Tuning a nanobody against a hemerythrin-like protein

The target is a hemerythrin-like domain-containing protein, possibly just one domain of it. The binding site lies on helices and mixes greasy side chains with acidic ones. Every structure and outcome here is computed, with effects judged from a predicted interface rather than measured.

Target sequence: MSYWKWEPAFSVGIAVIDDQHKQMIAYINELGTISIYHDNEKVRTVLLALMDYTVSHLAFEERLMEEAGYPKLEAHKQIHLSFIERIHFFQERYENGEDISKQLMMDLQMWLINHIQHDDTDYKEVVQAMLHKKEAQMNGGWLTTLIDKFFK

Starting nanobody: QVQLQESGGGLVQAGGSLRLSCAASGRTSSLKSMGWFRQAPGTEREFVAAIFIKVEITYYADSVKGRFTISIDKAKNTVYLQMNSLKPEDTAVYYCAASKKYAVRRSYDYWGQGTQVTVSS

Structure prediction before any mutation:
Amino acid sequence: MSYWKWEPAFSVGIAVIDDQHKQMIAYINELGTISIYHDNEKVRTVLLALMDYTVSHLAFEERLMEEAGYPKLEAHKQIHLSFIERIHFFQERYENGEDISKQLMMDLQMWLINHIQHDDTDYKEVVQAMLHKKEAQMNGGWLTTLIDKFFK
Amino acid sequence: QVQLQESGGGLVQAGGSLRLSCAASGRTSSLKSMGWFRQAPGTEREFVAAIFIKVEITYYADSVKGRFTISIDKAKNTVYLQMNSLKPEDTAVYYCAASKKYAVRRSYDYWGQGTQVTVSS
């Protein structure tokens, strides 16, 4: 489980999104690694960082889809909500003393693969077209500003 | 550590609107989400809406989607609930809640004392 590596098949053809997916994989791998050592403080730290990053990533995806006029945006938001609620449920169990790090890691890996392959592929072309239009119309600073808003 | 104060409740006729406010004070920099819940007599408290503070993404119960809007003024640490097209079924005490985690439908750390909303037919 801690051996999950990025593969080219996971690319959605949008560099900033691919980079965010790689960072999520890195957090998930780190969680799997530190759970072997039963270090509760490190597990808590990594879990909080993963949650912050995941929330920022999902919000960023939704903002891109909204700007691009993606017609299935509301359905996609429901997929994101279901995932956030699942993670929150695992956080509660962890805080109540359960060792859920392996279950959470497995759940996140399965969700992220399915999300990339089914949901992110669906918005790819509309979002790519919007991004190309933004560059043609401006100096290309729009995306950097948006990244800073959600991640800094 | 964190105190929540709701305001804006009252009596309104069906079809009307109200705007609730919830001001957070104390150690608010640790908060990740805020939300609204409601409880009518003889029922359990139910989720209404939530917002993640940093990124401002929002969630709604199905019963209020399209009629209610949650928003936040980060500079004032104040969350709002704009309630439009109110129905008698919306009559309840509305509670503001806040969490140090990304809570949506449950497990909030801090609660206000509530504000009464009454919708007459």
């Amino acid at each position: 489980m801690s051996y999950w590596k990025w593969e080219p098949a996971f690319s959605v053809g949008i560099a900033v999104i691919d980079d965010q997916h790689k960072q999520m994989i890195a957090y998930i791998n780190e969680l799997g690694t530190i759970s072997i050592y039963h270090d509760n403080e490190k597990v808590r730290t990594v879990l909080l960082a993963l949650m912050d990053y995941t929330v920022s990533h999902l919000a960023f995806e939704e903002r891109l889809m909204e700007e691009a006029g993606y017609p299935k945006l509301e359905a996609h938001k429901q997929i994101h909500l279901s995932f956030i609620e699942r993670i929150h449920f695992f956080q509660e169990r962890y805080e109540n003393g359960e060792d859920i790090s392996k279950q959470l890691m497995m759940d996140l890996q399965m969700w992220l693969i399915n999300h990339i392959q089914h949901d992110d592929t669906d918005y790819k072309e509309v979002v790519q077209a919007m991004l190309h239009k933004k560059e043609a119309q401006m100096n290309g600073g729009w995306l950097t500003t948006l990244i800073d808003k959600f991640f800094k | 550590q964190v105190q929540l104060q709701e305001s804006g409740g009252g009596l309104v006729q069906a079809g009307g609107s109200l705007r609730l406010s919830c001001a957070a004070s104390g150690r608010t920099s640790s908060l990740k989400s805020m939300g609204w819940f409601r409880q009518a007599p003889g029922t359990e408290r139910e989720f209404v809406a939530a917002i993640f503070i940093k990124v401002e993404i929002t969630y709604y119960a199905d019963s209020v989607k399209g009629r209610f809007t949650i928003s936040i003024d980060k500079a004032k640490n104040t969350v709002y609930l704009q309630m439009n097209s109110l129905k008698p079924e919306d009559t309840a005490v509305y509670y503001c809640a806040a969490s140090k985690k990304y809570a949506v439908r449950r497990s909030y750390d801090y609660w206000g004392q509530g504000t009464q909303v009454t919708v007459s037919s």

Numbering runs sequentially along each chain, without an antibody scheme. Initially the binder's CDR2 residues F52, V55, I57 and Y59 cover a hydrophobic stretch including target V55, A59, L81 and I84. CDR3 reaches target M51, D52, V55, L81 and three glutamates, while K32 in CDR1 pairs with target D52. Mutations are always in the binder, and each trial is compared with the reference, meaning the best design so far.

Trial 1, Y102L, ranks far lower than the starting design. The CDR3 tyrosine lies against target M51, D52 and V55 and hydrogen bonds to D52. With leucine, the model cannot place the binder reliably, so there are no new contacts to read. Either the flat ring or its hydroxyl could be what is missed.

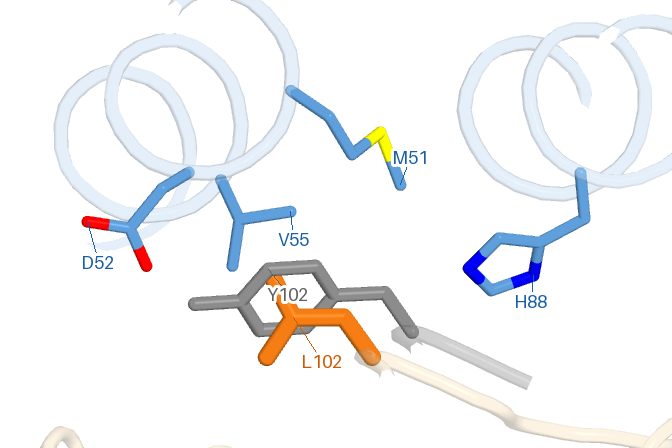
Y102L near target M51, D52, V55 and H88, with the old side chain gray, the new one orange and target residues blue. Only one of the repeated predictions is pictured each time, with dashes for its possible hydrogen bonds; some don't hold up in repeat predictions, and the text doesn't count them.

In trial 2, K101Y scores above the reference and is carried forward. The CDR3 lysine forms a salt bridge with target E95. Tyrosine gives up the charge but hydrogen bonds to the same glutamate, and also rests against target L48 and Q91. Covering more surface while keeping a polar link is probably worth more than an ion pair competing with water.

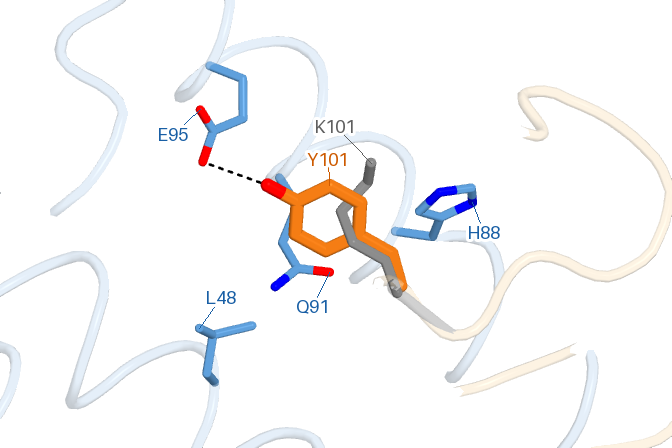
K101Y with target L48, H88, Q91 and E95.

Trial 3 repeats Y102L, now beside Y101, and again ranks far lower. The contacts with target M51, D52 and V55 give way to an uncertain binding arrangement. A tyrosine next door evidently cannot make up for the one removed.

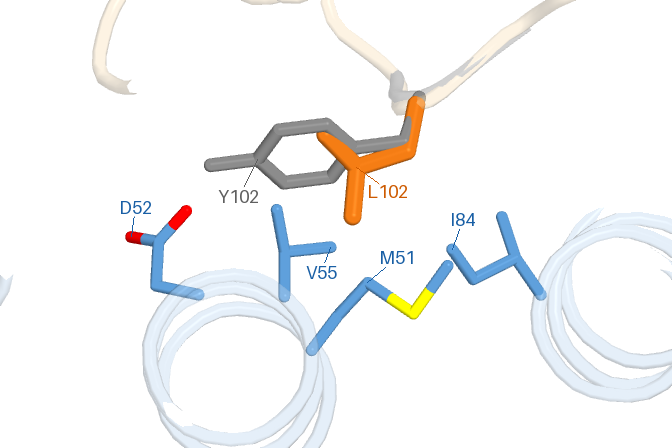
Y102L, laid onto the earlier design's pose, with target M51, D52, V55 and I84.

Trial 4, F52L+I57R, comes out about level, so the reference stays. Phenylalanine touches both target V55 and I84, whereas leucine reaches only V55. Arginine leaves target A59 to form a salt bridge with E62, which also puts it against the positively charged K77. Binder R105 picks up contacts with target L81 and E85. Gains and losses may cancel, but the pair cannot be separated here.

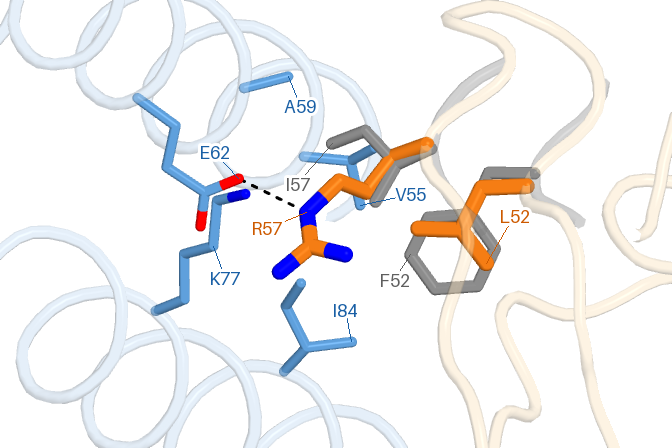
F52L+I57R with target V55, A59, E62, K77 and I84.

With Y101R+Y102L, trial 5 scores far below the reference. Both tyrosines go, one from around target L48, Q91 and E95 and the other from M51, D52 and V55, and no trustworthy pose emerges. Since Y102L does that by itself, we learn little about arginine at 101.

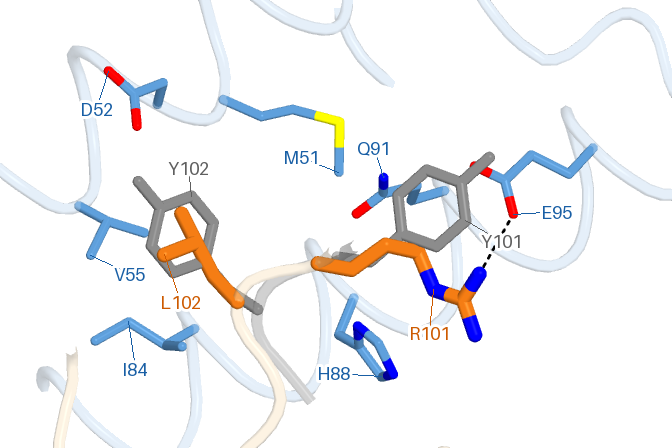
Y101R+Y102L with target M51, D52, V55, H88, Q91 and E95.

Y102V+V104I, in trial 6, also ranks far lower. Valine is much shorter than the tyrosine it replaces, while isoleucine adds a carbon where CDR3 meets target L81. The placement is again too uncertain to inspect. Losing the ring at 102 fits the earlier results, though V104I could contribute.

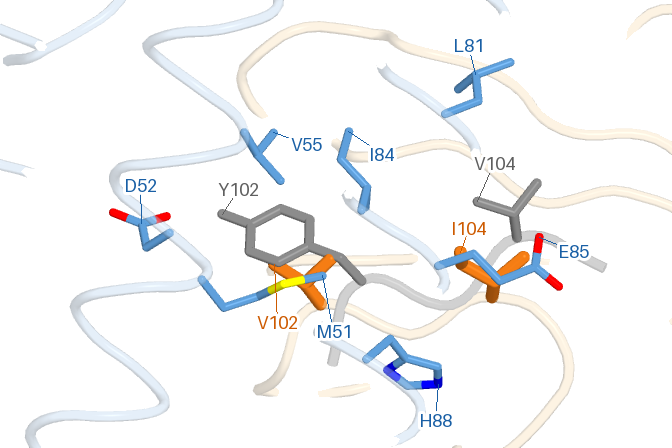
Y102V+V104I with target M51, D52, V55, L81 and I84.

Trial 7 tries Y59I+R105Y and roughly ties the reference, which is retained. Isoleucine at 59 touches target L81 just as tyrosine does. At 105, the salt bridge to target E85 becomes a plain contact between tyrosine and glutamate. In this combination, at least, neither the ring at 59 nor the charge at 105 is essential.

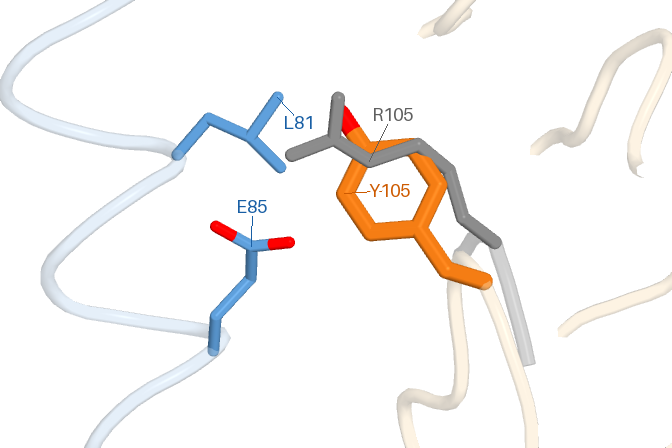
R105Y with target L81 and E85.

For trial 8, F52I+Y102F, the ranking is essentially unchanged and neither mutation is kept. Isoleucine only grazes target V55 and loses I84. Phenylalanine still covers target M51, D52 and V55, minus the hydrogen bond. Around them, binder K54 replaces K32 as the partner of target D52, binder K65 pairs with target E74, binder V104 reaches target E85, and binder Y101 leaves target L48. Even allowing for those shifts, the ring at 102 seems to matter more than the hydroxyl.

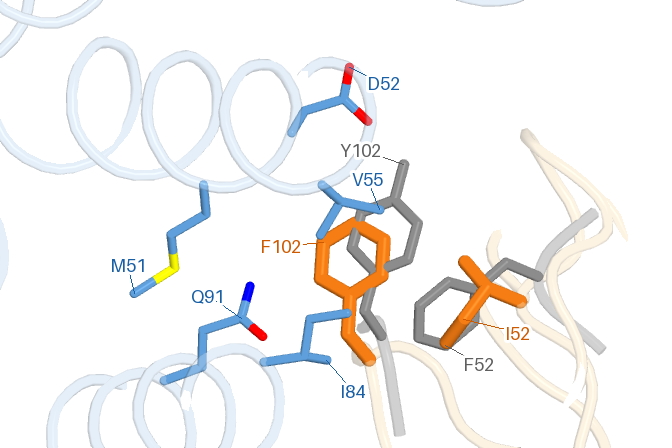
F52I+Y102F with target M51, D52, V55, I84 and Q91.

R105L alone is trial 9, and it scores below the reference. Leucine still touches target E85, but the salt bridge is gone and a purely greasy group now faces a carboxylate. Tyrosine was tolerated here alongside Y59I, so the preference may be for a large side chain with a polar end, charged or otherwise.

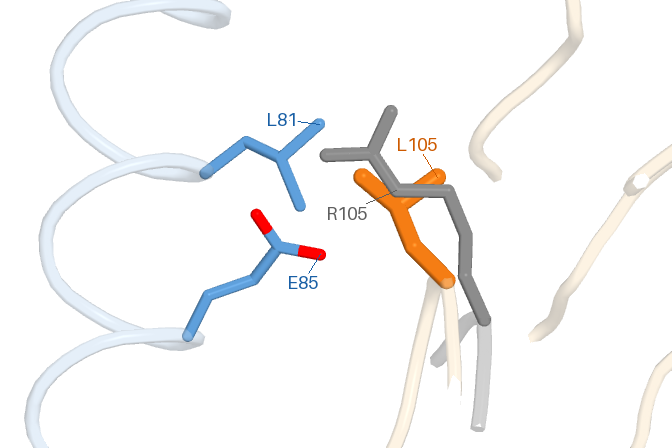
R105L with target L81 and E85.

In trial 10, K54R makes no real difference to the ranking and is left behind. This CDR2 lysine hydrogen bonds to target S56 and the backbone of F150. Arginine keeps both and adds the backbone of target D52, but binder Y101 loses its contact with target L48 and its hydrogen bond to E95. The local gain may be offset over in CDR3.

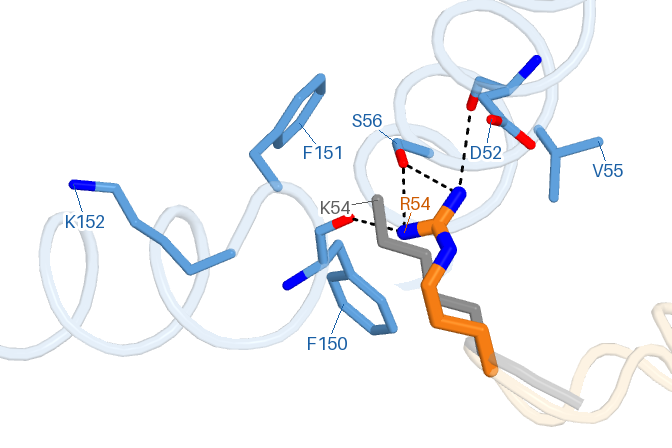
K54R with target D52, V55, S56 and F150.

Trial 11, I57L+Y102H, ranks higher and becomes the reference, joining K101Y. Leucine sits on target A59 as isoleucine did. Histidine keeps a flat ring against target M51, D52 and V55, without tyrosine's hydrogen bond, and binder K54 loses its bond to target S56. These contacts do not explain the gain. A subtler improvement in shape is possible, but neither mutation can be credited alone.

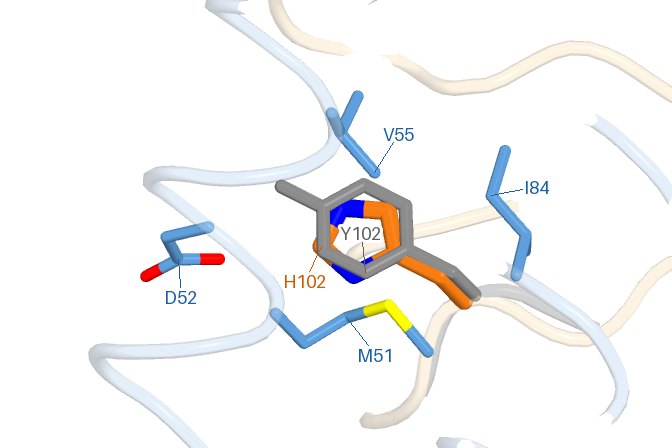
Y102H with target M51, D52, V55 and I84.

L57R, in trial 12, ranks lower than this new reference. As in trial 4, arginine trades target A59 for a salt bridge to E62 and close contact with K77. Binder V55 also loses touch with target V55. The neighboring positive charge probably offsets the ion pair, which would explain why arginine brings no gain in either setting.

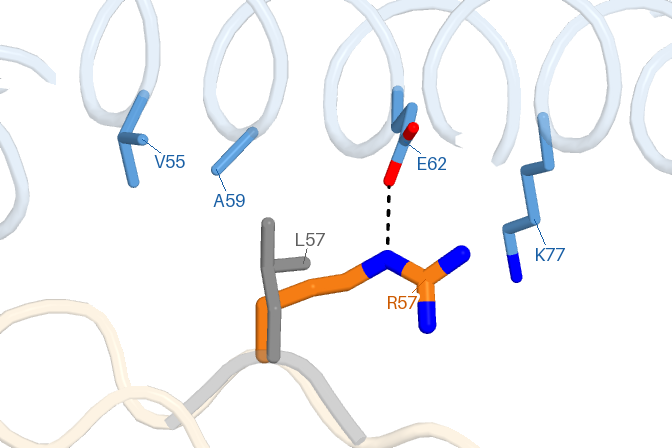
L57R with target V55, A59, E62 and K77.

Trial 13 combines L57I+V104I and lands far below the reference. Residue 57 stays on target A59. At 104, valine's firm contact with target L81 becomes a light brush against L81, I84, E85 and H88. Binder Y101 gains a hydrogen bond to target R44, while the two V55 residues part. Earlier references carry I57, so a poor fit at 104 is a reasonable suspicion, but it is not isolated.

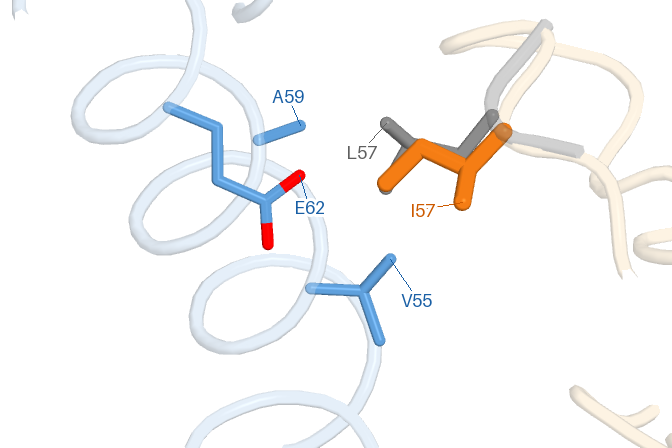
L57I with target V55, A59 and E62.

In trial 14, H102L scores far below the reference. Histidine's seat on target M51, D52 and V55 is replaced by no dependable pose at all. Leucine is similar in size and more hydrophobic, so this strengthens the inference that the spot calls for a flat aromatic shape.

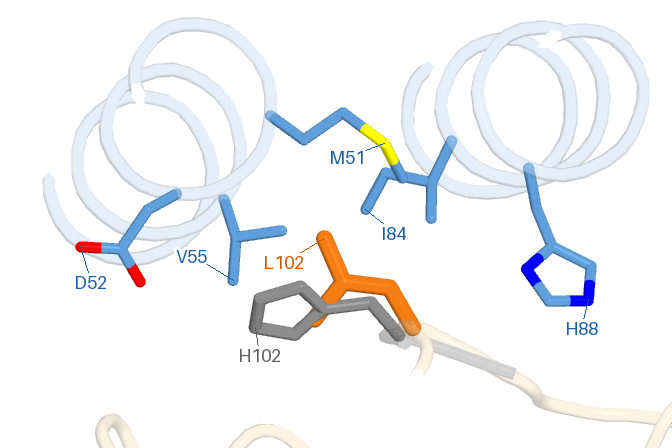
H102L with target M51, D52, V55, I84 and H88.

Trial 15 returns to R105L on the current reference, and it ranks lower. Leucine touches target E85 and there is a backbone hydrogen bond between them, but the salt bridge is lost, as is the contact between the two V55 residues. Two backgrounds now agree that leucine serves less well than arginine beside this glutamate.

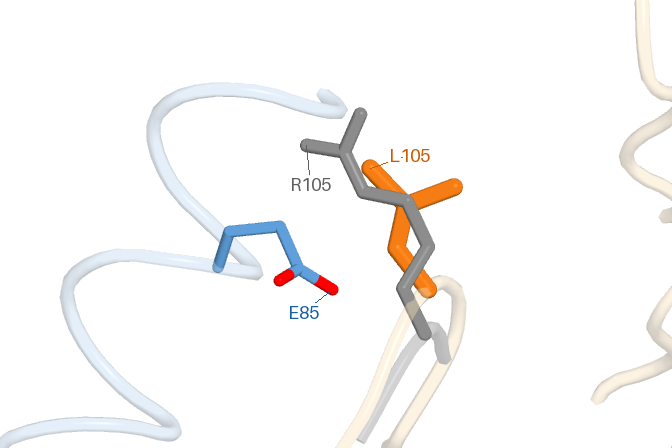
R105L with target E85.

F52Y, in trial 16, ranks far lower. The ring still meets target V55 and I84, and binder H102 even gains a hydrogen bond to target D52, although binder V55 slips off target V55. The contacts hardly account for so large a drop. Perhaps the hydroxyl crowds a greasy spot or is buried without a partner, which would fit the tolerance of smaller, nonpolar leucine and isoleucine in paired mutations.

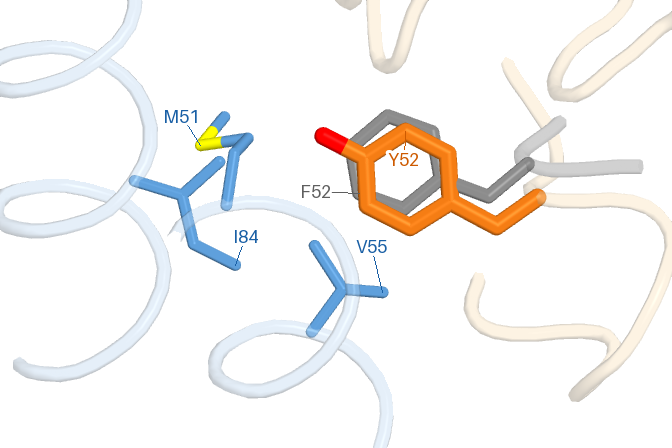
F52Y with target M51, V55 and I84.

The best design overall is the one from trial 11, carrying I57L+K101Y+Y102H. It ranks far higher than the start and its predicted interface is confident, though whether it really binds is unknown.

Final nanobody: QVQLQESGGGLVQAGGSLRLSCAASGRTSSLKSMGWFRQAPGTEREFVAAIFIKVELTYYADSVKGRFTISIDKAKNTVYLQMNSLKPEDTAVYYCAASKYHAVRRSYDYWGQGTQVTVSS

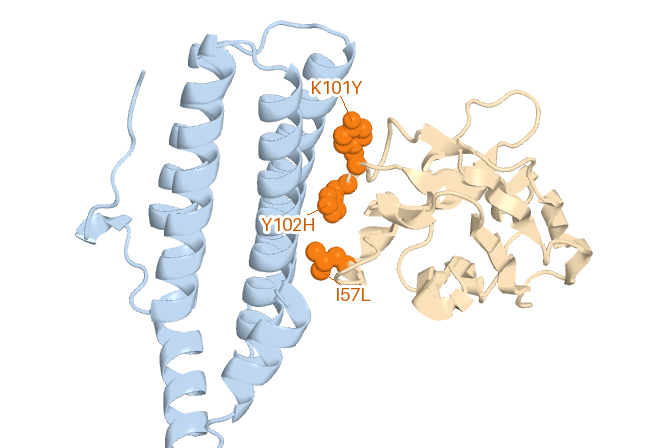
The whole final complex, with the target pale blue, the binder pale orange and side chains that differ from the start as orange spheres.

So what does this target want? Above all, the predictions favor an aromatic ring at binder 102, against target M51, D52 and V55. Histidine, tyrosine and phenylalanine can all sit there, while every design with leucine or valine loses its reliable pose. Next door, they favor tyrosine over lysine at 101, covering target L48 and hydrogen bonding to E95.

In CDR2, the modelled interface favors nonpolar side chains: binder F52 on target V55 and I84, binder V55 on target V55, A59 and F150, and binder L57 on target A59. Binder V104 and Y59 cover target L81. Around these, binder R105 pairs with target E85. Binder K32 meets target D52, and binder R106 and S107 meet target E92, though those three are never mutated.

The predictions argue against aliphatic residues at 102, tyrosine at 52, leucine at 105, arginine at 57 and, less certainly, isoleucine at 104. Here, a well-fitted ring or a snug hydrophobic contact appears to count for more than simply adding a hydrogen bond or salt bridge.